The target is a ribosomal protein eL8/eL30/eS12/Gadd45 domain-containing protein from Clostridia.

Target sequence: MQELKSSHKRIVGLKQTVKAVKNGTAKNVYVAEDADEFIKQSVFDACSERNLQIIYVNSMKELGNACGIDIGASTAAIIKD

Starting minibinder sequence: NNPNEKEIRILETLITIVHIIIFILMRILRRMYRSGDADPEDIDTLEELSDAAYSIAEALEERKAELEQ

Co-folded model of the target and the binder:
Amino acid sequence: MQELKSSHKRIVGLKQTVKAVKNGTAKNVYVAEDADEFIKQSVFDACSERNLQIIYVNSMKELGNACGIDIGASTAAIIKD
Amino acid sequence: NNPNEKEIRILETLITIVHIIIFILMRILRRMYRSGDADPEDIDTLEELSDAAYSIAEALEERKAELEQ
Repeated sequence: MQELKSSHKRIVGLKQTVKAVKNGTAKNVYVAEDADEFIKQSVFDACSERNLQIIYVNSMKELGNACGIDIGASTAAIIKD
Repeated sequence: NNPNEKEIRILETLITIVHIIIFILMRILRRMYRSGDADPEDIDTLEELSDAAYSIAEALEERKAELEQ
């Protein structure tokens, strides 16, 4: 979580996160445990194909706060330099 | 008084509007995910719009923080 708060290379959202995983540009992937099951499954499928581990966050509120916004976020990622 | 007070208030208003848009989009998407009849192309469009809205919220918060020093 600390890397997400301090990174200048962060993205937020399902489409951007999945795209970054599939492109091989994602370094760390975060998913909120209370996110919709479809969203969690989509990220899981993409990460499994690339052998990336998912960092699960307890809530969408916690994940949004880590991204510097005051609203819940379902997924986020840190992009490789 | 912060000399950027007027711009900061505008940014706060824009941030609030973007948060409302995100809230509405995510509620619509949740219903579409649970429905068996939702058009996949419509889901894709709303997901892209949601991503863009999150990016806008981040940019607005960053600009506001810059002005607040």

All structures, and all verdicts on whether an edit helps, harms or preserves binding, are computed rather than measured.

## Variant 1: position 33

With the starting design as the template, or running best, what does p.Tyr33Trp in the binder's first helix do? It gives a poorer predicted binder. Tyr33 rests against the target's Asp36, Phe38 and Ile39. The larger tryptophan ring may fit badly there, but the variant cannot be placed reliably enough to tell.

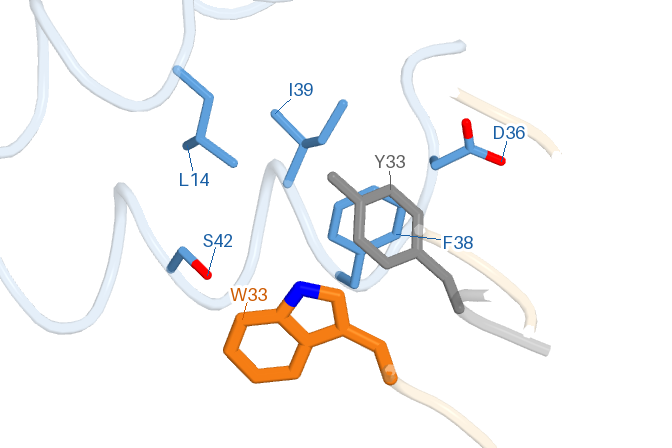
The p.Tyr33Trp edit, with the old side chain gray, the new one orange, and target residues including Asp36, Phe38 and Ile39 blue. Throughout, dashed lines are the polar contacts of just the one model drawn; only those that persist from model to model count as bonds in the text.

## Variant 2: positions 30, 33 and 61

What if p.Tyr33Trp comes with p.Arg30Asn and p.Glu61Gly? This variant is far less likely to bind, by the model. In the template, Arg30 grazes target Asp36, and Glu61, on the second helix, grazes target Gly68. Glycine could loosen that helix, but without a dependable structure the blame cannot be divided.

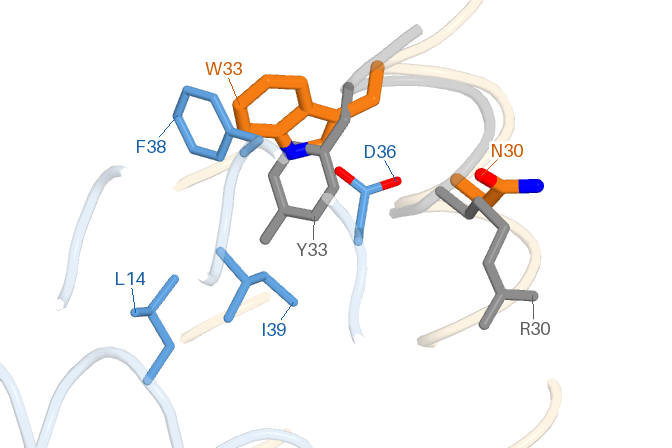
Edits p.Tyr33Trp and p.Arg30Asn, overlaid on the template's pose near target Asp36, Phe38 and Ile39.

## Variant 3: positions 12, 26 and 48

How do p.Glu12Lys, p.Met26Arg and p.Glu48Thr fare together? They are predicted to stabilize the complex, and all three enter the template.

On the first helix, Met26 only brushes target Ile39 and Ser74, whereas Arg26 lies against target Met60 and hydrogen-bonds to the backbone of target Gly72. Binder position 12 makes no lasting contact either way, and position 48 keeps touching target Lys15. Arginine's long stem and hydrogen-bonding tip plausibly explain the gain, although no variant isolates that edit.

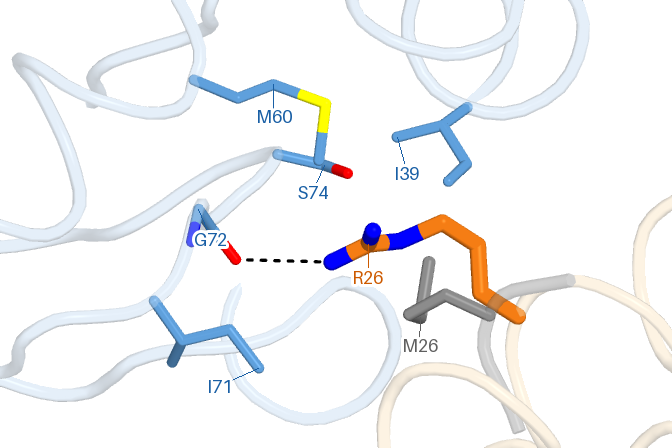
The p.Met26Arg edit among target Ile39, Met60, Gly72 and Ser74.

## Variant 4: position 55

Does p.Ser55Thr, on the second helix, make a difference? Predicted binding is about the same, so the template keeps serine. Both small hydroxyl side chains just skim target Gln16, and the added methyl group apparently contributes little.

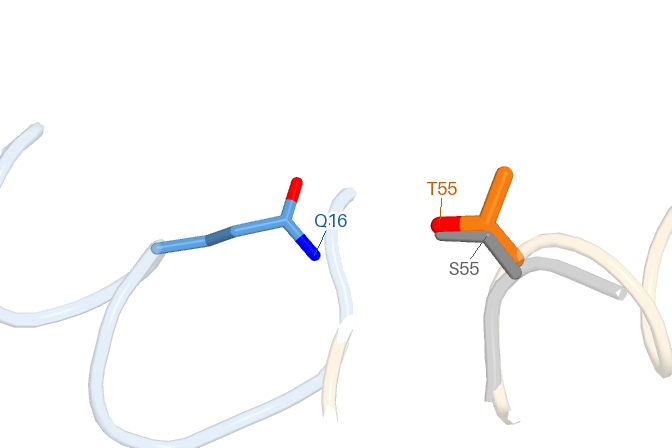
The p.Ser55Thr edit beside target Gln16.

## Variant 5: position 51

What happens when p.Asp51Glu lengthens an acidic side chain by one carbon? The variant is expected to be a much weaker binder. From the second helix, Asp51 nestles against target Gly13, Lys15 and Gln16 and hydrogen-bonds to the backbone of target Leu14, Lys15 and Gln16.

These last three begin a helix, where exposed amide groups welcome a carboxylate. Glutamate probably overshoots them, though its placement is uncertain.

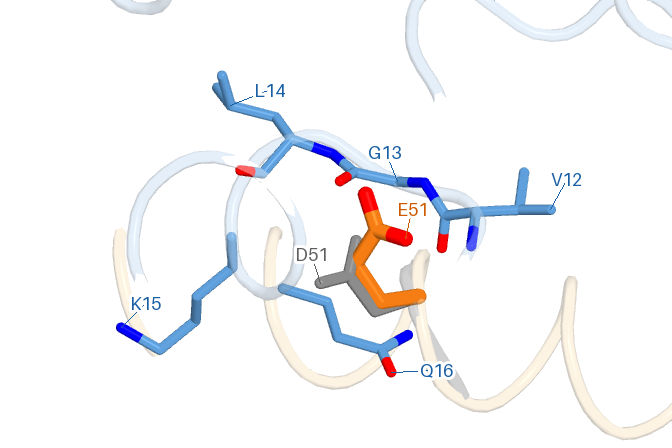
The p.Asp51Glu edit, overlaid on the template's pose beside target Gly13 through Gln16.

## Variant 6: positions 19, 33 and 51

What comes of combining p.His19Phe, p.Tyr33Met and p.Asp51Tyr? The result is far inferior by the score, with no trustworthy bound arrangement. In the template, His19 on the first helix meets target Asp70 and Ile71, and Tyr33 meets target Phe38. Losing the Asp51 carboxylate could be enough to explain this, but the other edits may contribute.

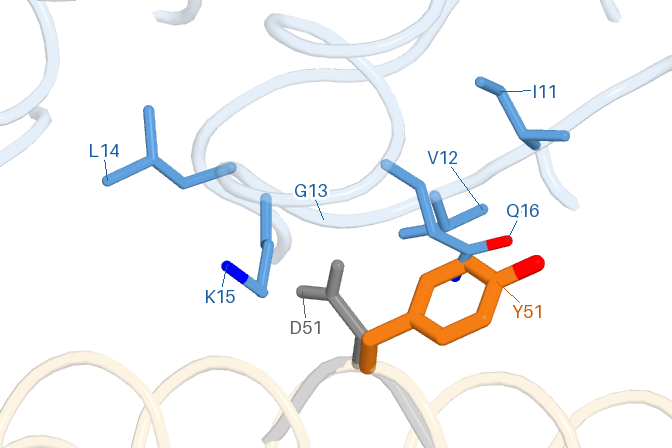
The p.Asp51Tyr edit, superimposed on the template's pose near target Leu14, Lys15 and Gln16.

## Variant 7: position 58

How does removing a charge from the second helix with p.Glu58Met turn out? The variant is a better predicted binder and becomes the template. Glu58 forms a salt bridge with target Arg10 and touches target Ile69. Met58 gives up the bridge, keeps Ile69 and adds target Val12. Elsewhere, binder Tyr33 regains contact with target Ile39.

Covering the hydrophobic pair seems worth more than the salt bridge, perhaps because water competes for charged groups.

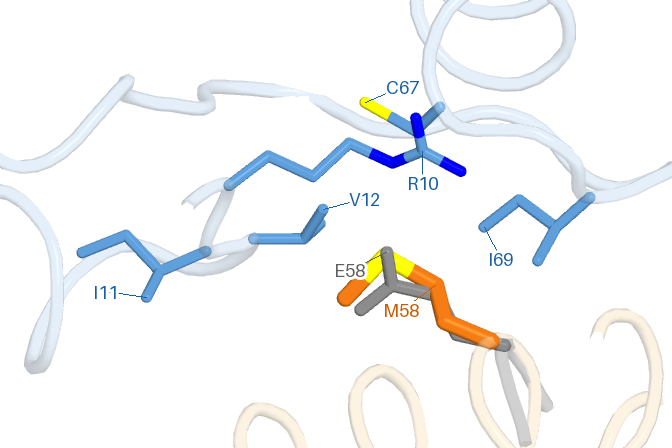
The p.Glu58Met edit among target Arg10, Val12 and Ile69.

## Variant 8: positions 44, 47 and 61

What follows from exchanging acids along the second helix with p.Asp44Glu, p.Glu47Asp and p.Glu61Asp? The edits are predicted to destabilize the complex greatly. The template's Asp44 forms a salt bridge with target Lys15, Glu47 leans on that same lysine, and Glu61 touches target Ile69. The new contacts are uncertain, but since charge is conserved, side-chain length probably matters at one or more of these positions.

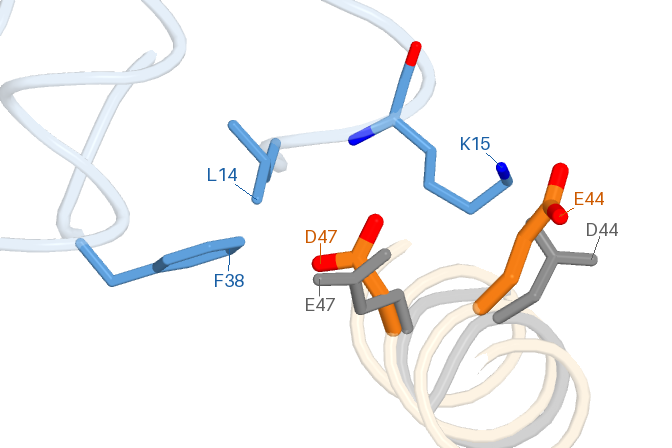
Edits p.Glu47Asp and p.Asp44Glu, overlaid on the template's pose near target Leu14, Lys15 and Phe38.

## Variant 9: position 33

How does p.Tyr33Trp behave in the current template? The variant is expected to be a weaker binder. Tyr33 reaches both Phe38 and Ile39 of the target, while Trp33 retains only Phe38. As in the first variant, the bigger ring seems to match this hydrophobic patch less well.

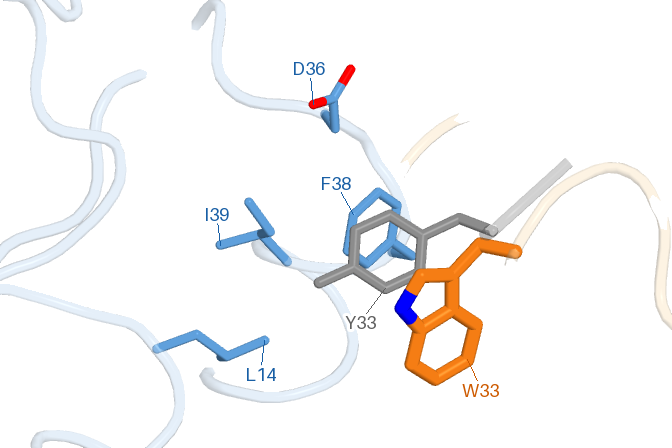
The p.Tyr33Trp edit beside target Asp36, Phe38 and Ile39.

## Variant 10: positions 48, 51 and 61

Where do p.Thr48Tyr, p.Asp51Pro and p.Glu61Asp lead? They give a far poorer predicted binder, whose position on the target is unresolved. The template's Thr48 lightly touches target Lys15, and Glu61 meets target Ile69. Proline is the likeliest culprit, since it cannot make Asp51's hydrogen bonds and tends to break helices, but it is not tested alone.

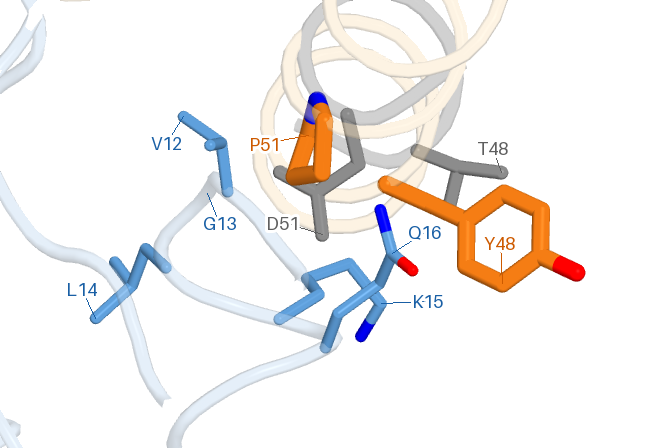
Edits p.Asp51Pro and p.Thr48Tyr, superimposed on the template's pose beside target Gly13 through Gln16.

## Variant 11: position 61

What does p.Glu61Met do toward the end of the second helix? The variant is inferior by the score. Both side chains lie against target Ile69, so the contacts do not explain the difference.

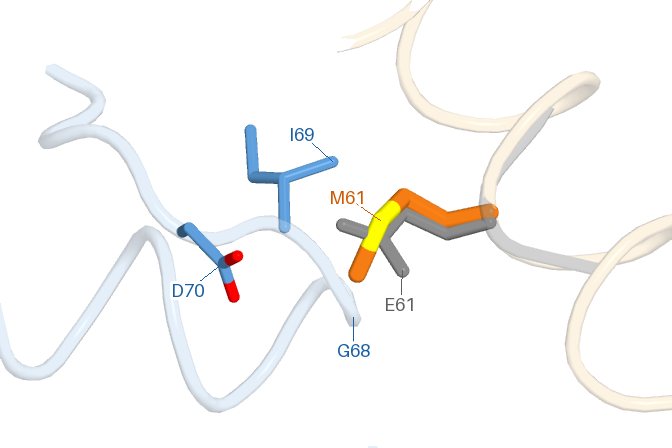
The p.Glu61Met edit near target Gly68, Ile69 and Asp70.

## Variant 12: positions 22, 23 and 51

How does the design respond to p.Ile22His, p.Phe23Tyr and p.Asp51Leu? It is much less likely to bind, by the model, and no reliable complex emerges. On the template's first helix, Ile22 sits against target Ile71, while Phe23 has no consistent partner. Leucine resembles aspartate in shape but its side chain cannot accept hydrogen bonds, and histidine makes a hydrophobic contact more polar. Either could be responsible.

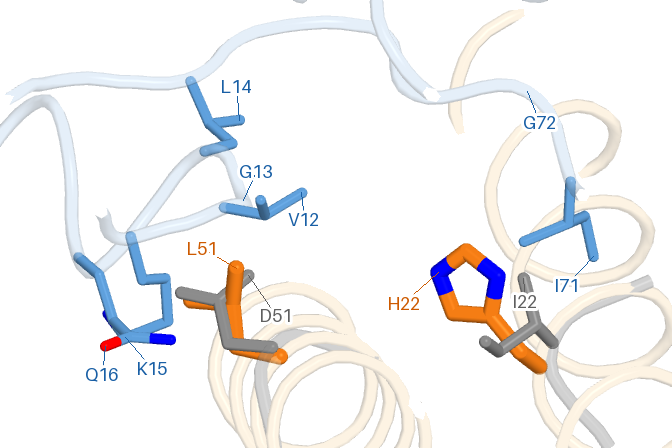
Edits p.Asp51Leu and p.Ile22His, overlaid on the template's pose near target Leu14, Lys15, Gln16 and Ile71.

## Variant 13: position 58

What is the effect of adding a positive charge with p.Met58Arg? The edit is predicted to destabilize the complex severely. Arg58 keeps target Ile69 and hydrogen-bonds to the backbone of target Arg10, but it loses target Val12 and brings its charge close to Arg10's. Repulsion and lost hydrophobic contact probably outweigh the new bond.

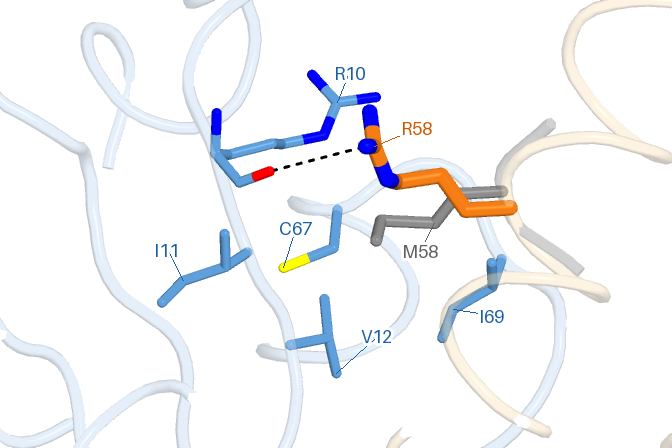
The p.Met58Arg edit among target Arg10, Val12 and Ile69.

## Variant 14: position 22

Does trimming one carbon with p.Ile22Val matter? The variant is expected to be a far weaker binder. Ile22 presses against target Ile71, and valine may be too short to do the same, though there is no dependable structure to confirm it.

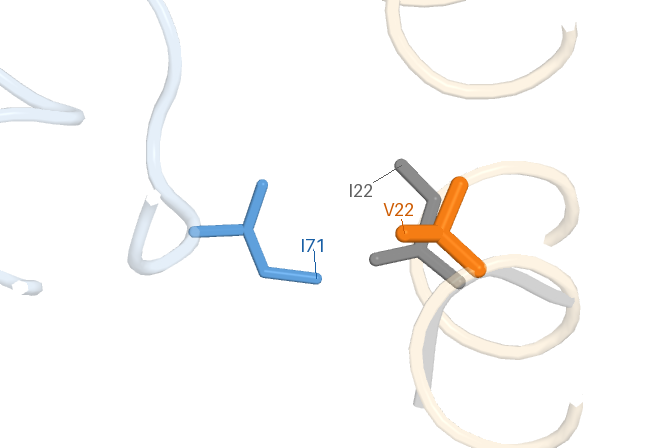
The p.Ile22Val edit, superimposed on the template's pose beside target Ile71.

## Variant 15: position 61

How does the branched hydrophobic side chain of p.Glu61Leu fare? It makes a poorer predicted binder. Leu61 touches target Ile69 as glutamate does, so the contacts offer no explanation. Taken with the methionine result, this suggests that the acid is useful here.

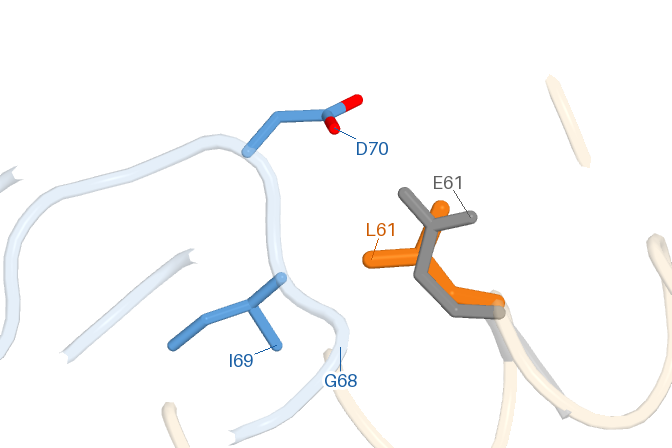
The p.Glu61Leu edit near target Gly68, Ile69 and Asp70.

## Variant 16: position 23

What happens when p.Phe23Arg trades a ring for a long, charged side chain? The variant is superior by the score and becomes the template. Phe23 has no persistent target contact, but Arg23 reaches target Ile71, joining binder His19 and Ile22. Its flexible hydrocarbon stem may supply contact that the rigid ring cannot.

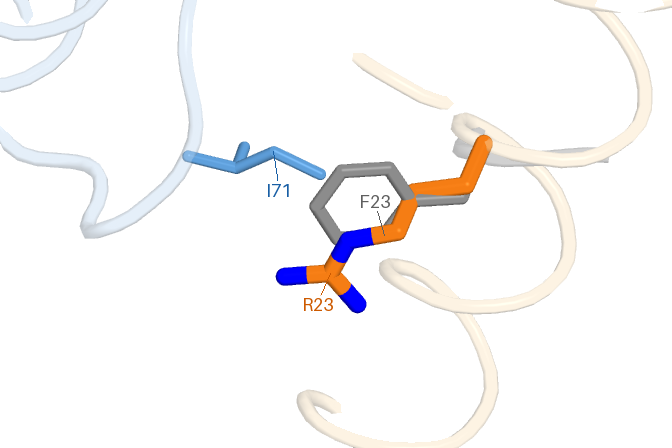
The p.Phe23Arg edit beside target Ile71.

## What the target wants

Variant 16 is the best design overall and a far better predicted binder than the start. It carries p.Glu12Lys, p.Phe23Arg, p.Met26Arg, p.Glu48Thr and p.Glu58Met.

Final sequence: NNPNEKEIRILKTLITIVHIIIRILRRILRRMYRSGDADPEDIDTLETLSDAAYSIAMALEERKAELEQ

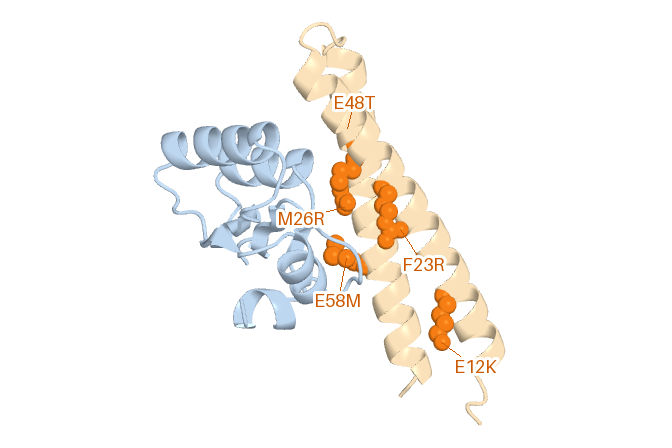
The whole final complex, with the target pale blue, the binder pale orange and side chains that differ from the start as orange spheres.

On the binder's second helix, the predictions favor the short carboxylate of Asp51 against the backbone of target Leu14 through Gln16, with Asp44 and Glu47 beside target Lys15. They prefer hydrophobic methionine at 58, over target Val12 and Ile69, but glutamate at 61. Binder Tyr54, never edited, also covers that hydrophobic pair and hydrogen-bonds to the backbone of target Gly72.

On the first helix, the favored design gathers His19, Ile22 and Arg23 around target Ile71. The long Arg26 reaches target Met60 and Gly72, Arg30 forms a salt bridge with target Asp36, and the ring of Tyr33 spans target Phe38 and Ile39.

The predictions argue against replacing binder Asp51, even with glutamate, shortening Ile22, or exchanging the acids at 44, 47 and 61 together. They also disfavor tryptophan at 33, methionine or leucine at 61, and arginine at 58, next to the target's Arg10.